The surface of BolA-like protein 3 from Rhabditidae that this nanobody covered consisted of an exposed strand edge, the loop leading into it, and the helices alongside. CDR3 paired with the strand through backbone hydrogen bonds, while CDR1 and CDR2 rested against a helix. All structures and binding effects here were computed rather than measured, and may be mistaken.

Target: MIRSARQALFASFRLHSSCCGHELTAAEQKMKEMLEKGIEGCTKVEVHDISNGCGSMYDVVVEATSFKGKAKVAQHKIVTGILREQIKDMHGLTIKTKAAS

Starting nanobody: EVQLVESGGGLVQPGGSLRLSCAASGRLSSSSPMAWYRQAPGKGRELVAGIYLPDMIHYADSVKGRFTISRDNAKNTLYLQMNSLRPEDTAVYYCAASRRFVVILRGSPDGLFDYWGQGTLVTVSS

Predicted structure:
């Protein structure tokens, strides 16, 4: 249990009714960093909340040179393995992967 | 084009079992995400079970332990074994598939699955 409930700055009700902007949320940034660290040769990593800021649905795009020669299933397993704990809290996600040259 | 055709629905007493089948025609990869959804009268469609990777299967809490999703790649067929059926399981059951990699754990399927079957009715009546 989190010890101090100063919690994240009060009330956690920040309305993220628009996903336009382009600043990543803390969750998007954390997942992006996890993918960049866990996948060798990343050339593109995008993580976007597609649930209007609710944090429940994400779109993930990863391009990496280390995906070359791997089947899509293997590429997807790498991504879901890195994000395993985060996925437990989601309603869903979509993943697109590509081998970078 | 991919077509999905469900079968195996019917009338069954509480506590009974049914096995649903979803035959996929056309070119659908053995790694394509597939799922079962259901829709009770007057309600939205809800996820029952999904198989997203060979070793990534998810069940809705309401069916966990009673239903089993499986896939036979040689026959290009998705199955749902439903045991210990209850009246609240009464619904039209739909098979869904996607060409994109999706993992859906709960919530509406809108825009996430590319292909849907016509549905098969399961009625559990005491």
């Amino acid at each position: 249990m989190i010890r101090s409930a100063r919690q994240a700055l009060f009330a956690s009700f920040r309305l993220h009714s628009s996903c336009c902007g382009h600043e990543l949320t803390a969750a998007e940034q954390k997942m992006k960093e996890m993918l960049e660290k866990g996948i060798e040769g990343c050339t593109k990593v995008e993580v976007h909340d597609i649930s209007n800021g609710c944090g429940s649905m994400y779109d993930v795009v990863v391009e990496a040179t280390s995906f070359k020669g791997k089947a899509k299933v293997a590429q997807h397993k790498i991504v879901t393995g890195i994000l395993r704990e985060q996925i437990k809290d989601m309603h869903g996600l979509t993943i697109k992967t590509k081998a970078a040259s | 084009e991919v077509q999905l055709v469900e079968s195996g629905g019917g009338l069954v007493q509480p506590g009974g079992s049914l096995r649903l089948s979803c035959a996929a025609s056309g070119r659908l990869s053995s790694s394509s995400p597939m799922a079962w959804y259901r829709q009770a009268p007057g309600k939205g469609r809800e996820l029952v079970a999904g198989i997203y990777l060979p070793d990534m299967i998810h069940y809705a809490d309401s069916v966990k332990g009673r239903f089993t999703i499986s896939r036979d790649n040689a026959k290009n067929t998705l199955y749902l074994q439903m045991n210990s059926l209850r009246p609240e399981d009464t619904a039209v059951y739909y098979c869904a598939a996607s060409r994109r990699f999706v993992v859906i754990l709960r919530g509406s399927p809108d825009g996430l699955f590319d292909y849907w079957g016509q549905g098969t009715l399961v009625t559990v009546s005491s």

Numbering is sequential along each chain. Replaced residues always belong to the binder, and the residues they touch to the target. Each round began from the baseline, the best design so far, which changed only where noted.

## Round 1: Phe101, Val103

Methionine went in place of Phe101, which touched target His76, Thr80 and Ile95, and isoleucine in place of Val103, which touched Leu93. Predicted affinity rose sharply, and both were carried forward. Met101 gave up Thr80, Ile103 stayed against Leu93, and the backbone pairing held. A flexible methionine or a larger isoleucine may have fitted better between helix and strand, but neither was tested alone.

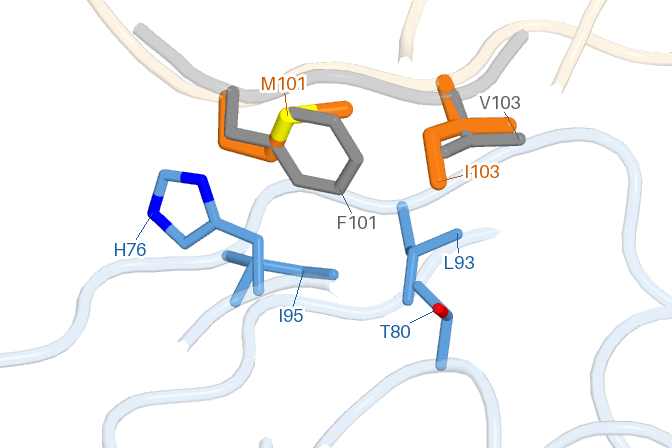
Met101 and Ile103 near target His76, Thr80, Leu93 and Ile95, with old side chains gray, new ones orange and target residues blue. Here and below, any dashes link polar atoms that lie close in one sampled model; the text follows the consensus of the predictions, so the two can differ.

## Round 2: Pro54, Pro109

This round put valine in place of CDR2's Pro54, which lay against Val73, and alanine in place of CDR3's Pro109, which had no steady partner. Binding-wise, the variant was predicted to be improved, and it became the baseline. Val54 only grazed Val73, while Ala109 reached Met57. That contact, or backbone freedom from losing the prolines, may have helped.

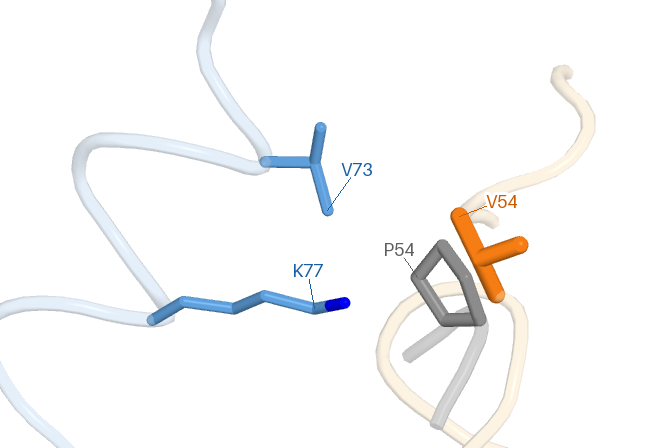
Valine in place of Pro54, near target Val73 and Lys77.

## Round 3: Ser31, Ala109

Glycine went in place of CDR1's Ser31, which touched Val73, and valine in place of Ala109, which touched Met57. Together they had essentially no effect on modelled binding, and neither was kept. Gly31 largely lost Val73 and Val109 retained Met57, suggesting some tolerance at both positions.

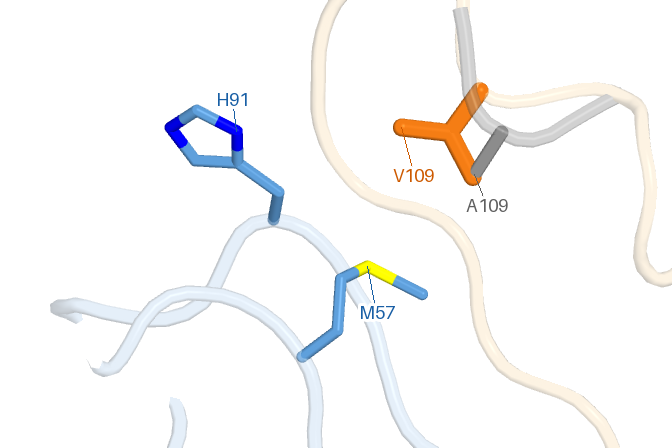
Valine in place of Ala109, near target Met57 and His91.

## Round 4: Ser31, Leu53

Next came asparagine in place of Ser31, beside Val73, and phenylalanine in place of CDR2's Leu53, which sat against helix residues His76, Lys77 and Thr80. Predicted affinity fell steeply. Asn31 kept Val73, while Phe53 traded His76 for Val73, so the ring perhaps could not settle where leucine had.

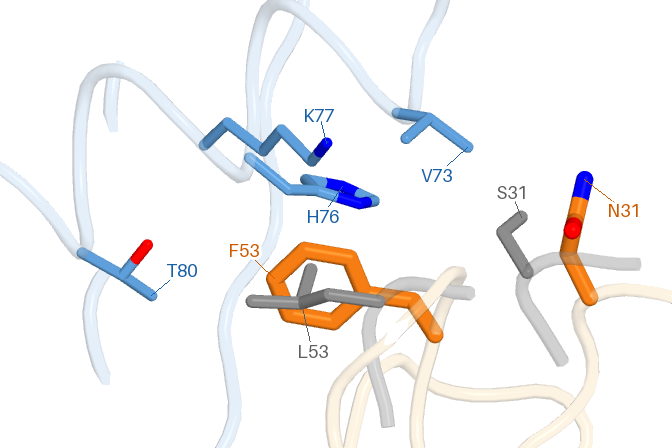
The Asn31 and Phe53 replacements near target Val73, His76, Lys77 and Thr80.

## Round 5: Ser31, Ile103

The replacements were histidine in place of Ser31, against Val73, and leucine in place of Ile103, against Leu93. In computed binding, the variant was badly impaired. His31 still touched Val73; Leu103 kept its backbone bond to Leu93 but lost the packing. Isoleucine's branching near the backbone, which favors strands, may matter, though histidine could share the blame.

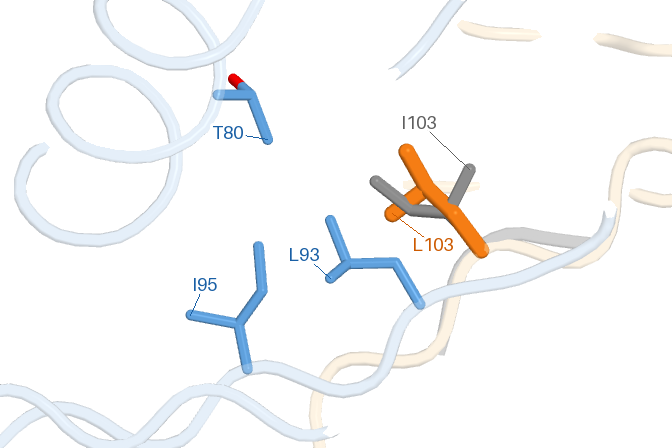
Leucine in place of Ile103, near target Thr80, Leu93 and Ile95.

## Round 6: Ser31, Arg106

Alanine went in place of Ser31, against Val73, and lysine in place of CDR3's Arg106, which lay on His91 and hydrogen-bonded to the backbone of Lys88, Met90 and His91. The pair left predicted binding about the same and was not kept. Ala31 retained Val73, while Lys106 held only His91, so arginine's other bonds seemed dispensable.

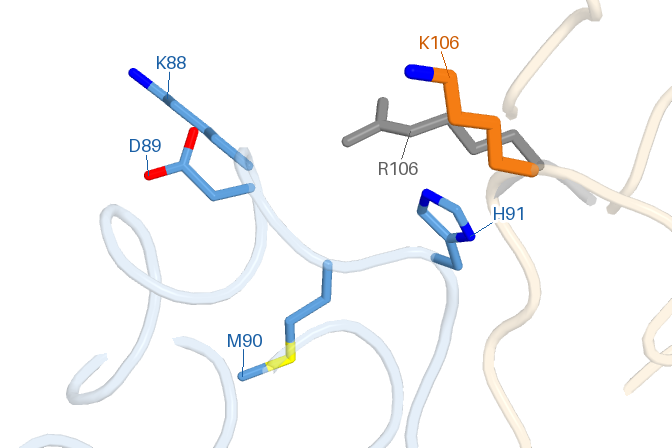
Lysine in place of Arg106, near target Lys88 through His91.

## Round 7: Leu53, Ala109

This variant had tryptophan in place of Leu53, on the target helix, and phenylalanine in place of Ala109, on Met57. Predicted affinity dropped greatly. The binder could not be placed reliably, so crowding by the large rings is only a guess.

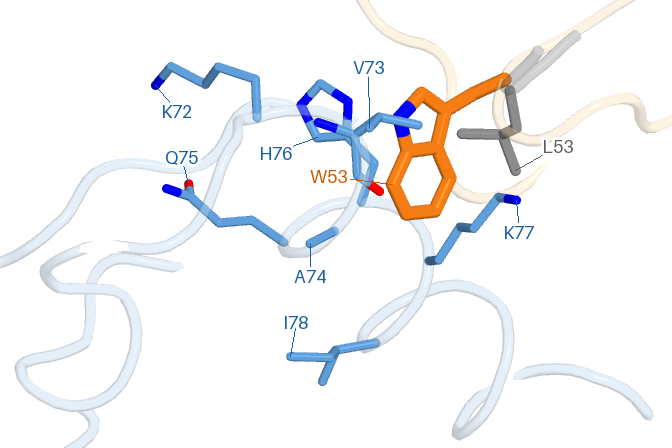
Tryptophan in place of Leu53, laid onto the earlier design's pose beside target Lys72 through Ile78.

## Round 8: Ser30, Met101

Aspartate went in place of CDR1's Ser30, which had no lasting contact, and phenylalanine in place of Met101, which touched His76 and Ile95. Binding-wise, the modelled variant was much worse. Asp30 found no partner and Phe101 kept methionine's, so the contacts did not explain the loss.

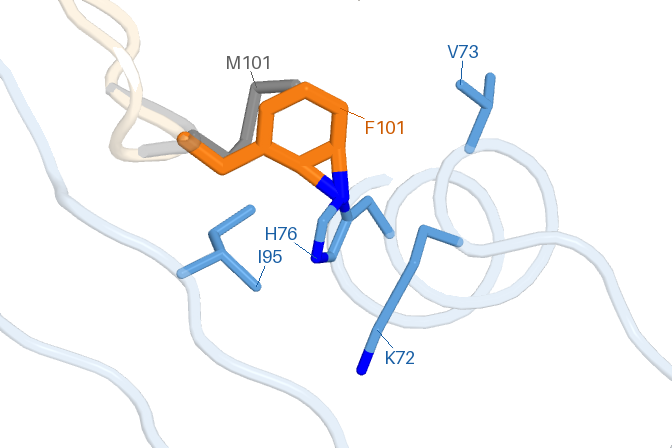
Phenylalanine in place of Met101, near target Lys72, Val73, His76 and Ile95.

## Round 9: Ile103, Arg106

This round put tryptophan in place of Ile103, against Leu93, and asparagine in place of Arg106, against the His91 loop. These severely impaired predicted binding. No dependable pose emerged; tryptophan may have been too large for the site, but its effect could not be separated from asparagine's.

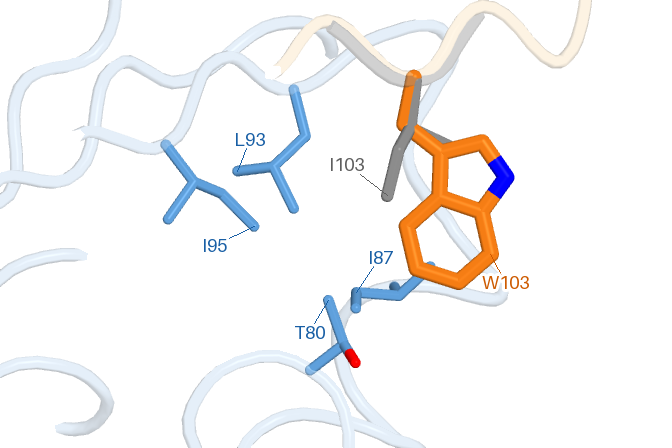
Tryptophan in place of Ile103, near target Thr80, Ile87, Leu93 and Ile95.

## Round 10: Met101, Ile104

Phenylalanine went in place of Met101, against His76 and Ile95, and aspartate in place of Ile104, which brushed Met57, His91 and Gly92. Expected affinity went far down. Phe101 added Thr80 and Asp104 left Met57. Elsewhere, binder Leu53, Val102 and Arg106 lost target Thr80, Thr94 and Met90 respectively, suggesting a wider disturbance.

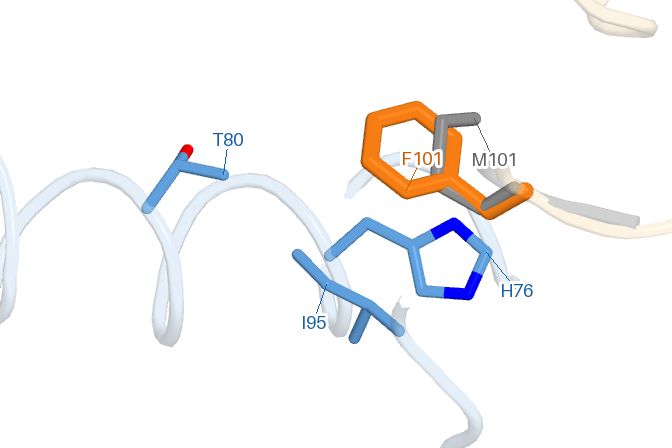
Phenylalanine in place of Met101, near target His76, Thr80 and Ile95.

## Round 11: Met101, Leu105

The replacements were histidine in place of Met101, against His76 and Ile95, and proline in place of Leu105, which touched Ile87 and paired with His91's backbone. In predicted binding, the variant was heavily impaired. His101 stopped packing against Ile95. Pro105 gained Met90 but lost the His91 bond, probably because proline lacks an amide hydrogen. Binder Val102 and Arg106 also shed contacts.

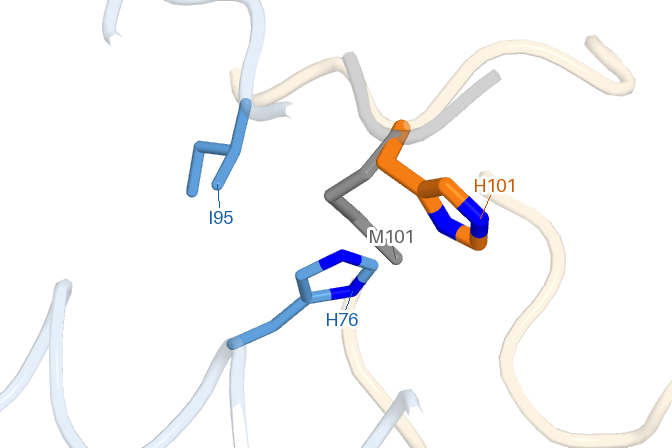
Histidine in place of Met101, near target His76 and Ile95.

## Round 12: Met101, Arg106

Phenylalanine in place of Met101, against His76 and Ile95, came with tyrosine in place of Arg106, on the His91 loop. The pair greatly weakened modelled binding. Phe101 kept the same partners, while Tyr106 lay on His91 without any of arginine's hydrogen bonds. Every return to Phe101 had accompanied a large loss, hinting at a preference for methionine.

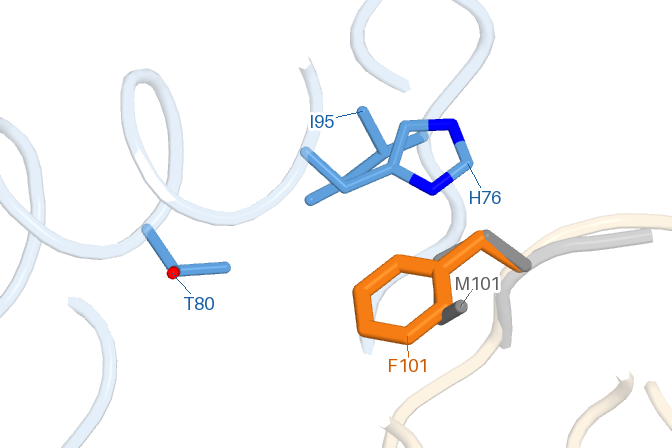
Phenylalanine in place of Met101, beside target His76, Thr80 and Ile95.

## Round 13: Leu105, Arg106

Valine went in place of Leu105, against Ile87, and methionine in place of Arg106, on the His91 loop. Predicted affinity fell sharply. Both kept their backbone bonds to His91, but Val105 was apparently too short to reach Ile87, and uncharged Met106 lost the bonds to Lys88 and Met90.

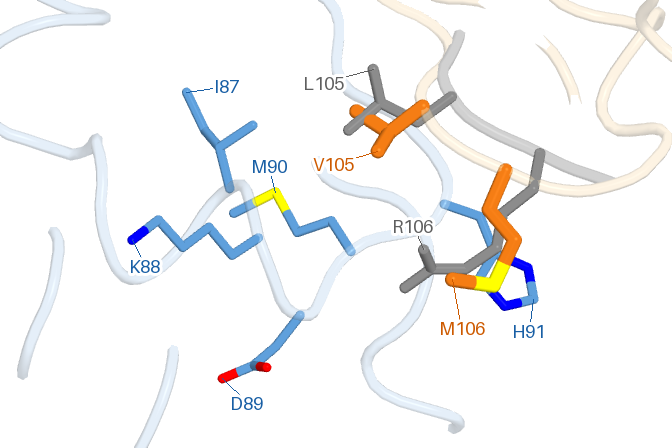
The Val105 and Met106 replacements near target Ile87 through His91.

## Round 14: Leu53, Leu105

This variant had tyrosine in place of Leu53, against His76, Lys77 and Thr80, and phenylalanine in place of Leu105, against Ile87. Binding-wise, it was predicted to be far poorer. Tyr53 exchanged Thr80 for Val73, Phe105 spread onto Met90, His91 and Gly92, and binder Ala109 lost Met57. Despite their broader contact, the rings may have displaced the loops.

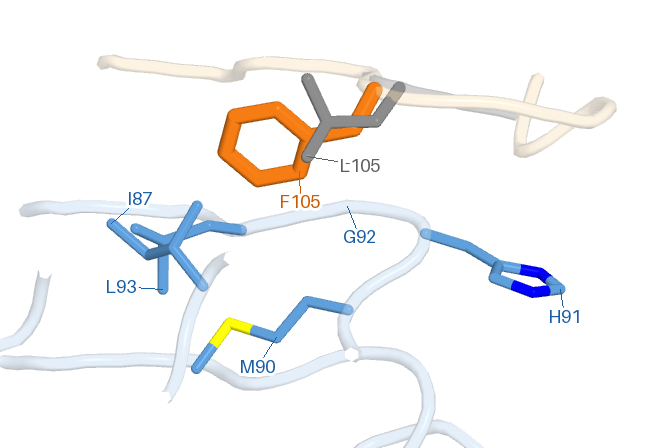
Phenylalanine in place of Leu105, near target Ile87 and Met90 through Leu93.

## Round 15: Leu53, Arg106

Aspartate went in place of Leu53, on the helix, and isoleucine in place of Arg106, on the His91 loop. These strongly impaired computed binding. Asp53 merely grazed Lys77, Ile106 held only His91, and binder Val102 lost Thr94. A short acid was probably a poor substitute for hydrophobic packing, even beside a lysine.

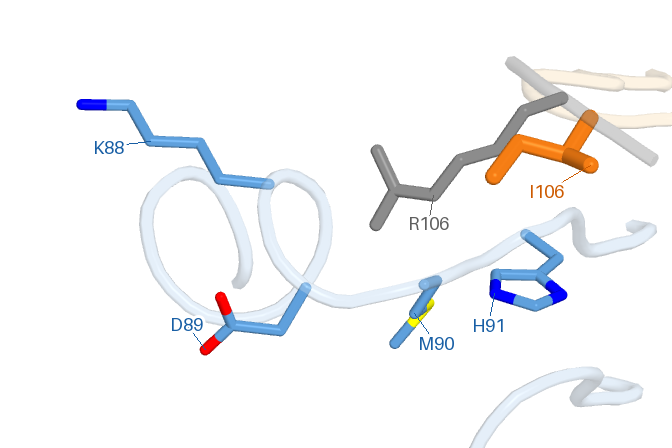
Isoleucine in place of Arg106, near target Lys88 through His91.

## Round 16: Ile103, Ile104

This round put valine in place of Ile103, against Leu93, and phenylalanine in place of Ile104, which skimmed Met57, His91 and Gly92. Predicted affinity dropped steeply. The pose was too uncertain to interpret, although valine had paired with the strand in the starting design, casting some suspicion on phenylalanine.

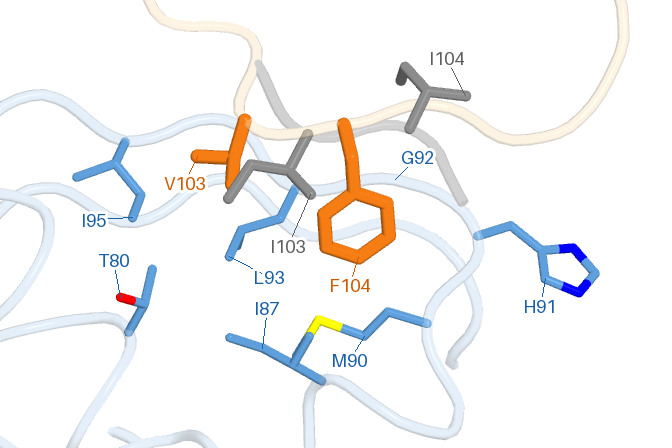
The Val103 and Phe104 replacements near target Ile87, Met90 through Leu93, and Ile95.

## Round 17: Ile104, Leu105

Alanine went in place of Ile104, which skimmed Met57, His91 and Gly92, and arginine in place of Leu105, against Ile87. In modelled binding, the variant was improved, and both were kept. Arg105 preserved the backbone pairing, lay along Ile87, Lys88 and His91, and hydrogen-bonded to the backbone of Ile87 and Lys88. Binder Ser108 gained a bond to His91 and Leu112 reached Gly92, while Arg106 released Lys88 and Met90, and Ala109 left Met57. Arg105 plausibly took over its neighbor's grip, with the smaller Ala104 perhaps letting CDR3 settle.

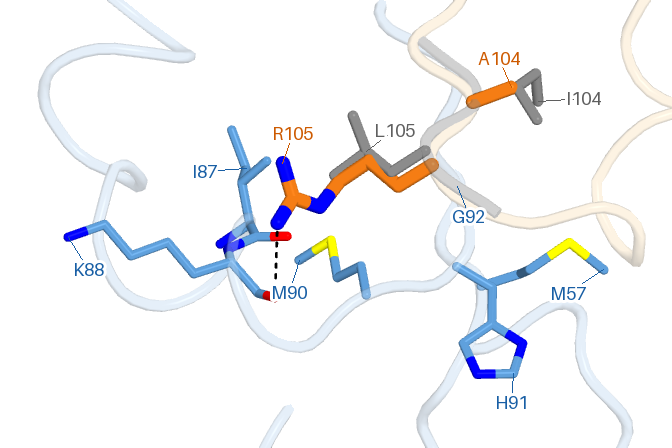
The Ala104 and Arg105 replacements near target Met57, Ile87, Lys88 and Met90 through Gly92.

## What the predictions favor

The best design combined rounds 1, 2 and 17. It had a confidently modelled interface and was predicted to bind far better than the start.

Final nanobody: EVQLVESGGGLVQPGGSLRLSCAASGRLSSSSPMAWYRQAPGKGRELVAGIYLVDMIHYADSVKGRFTISRDNAKNTLYLQMNSLRPEDTAVYYCAASRRMVIARRGSADGLFDYWGQGTLVTVSS

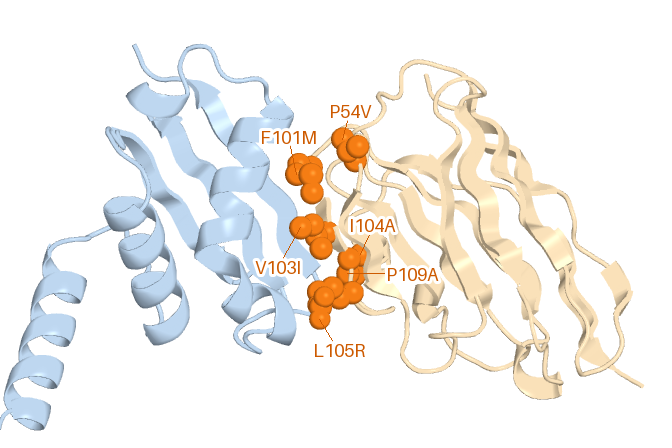
The final complex, with the target pale blue, the binder pale orange and side chains that differ from the start as orange spheres.

The predictions favor a CDR3 whose backbone pairs with target Ile95, Leu93 and His91. Although replacements always came in pairs, they point to flexible, hydrophobic methionine at binder position 101, isoleucine at 103, a small residue at 104, and arginine at 105 to both pack and hydrogen-bond. Position 106 seems to suit a long, positive side chain. In support, binder Val102 covers target Thr94, and binder Leu112 covers Gly92 through Thr94.

Against the helix, the favored binder has leucine at 53, a small residue at 31, and Asp55 in a salt bridge with target Lys77. The predictions argue against aromatic rings at 53, 101 and 103 through 106, aspartate at 53 or 104, and proline where the backbone must pair with the target.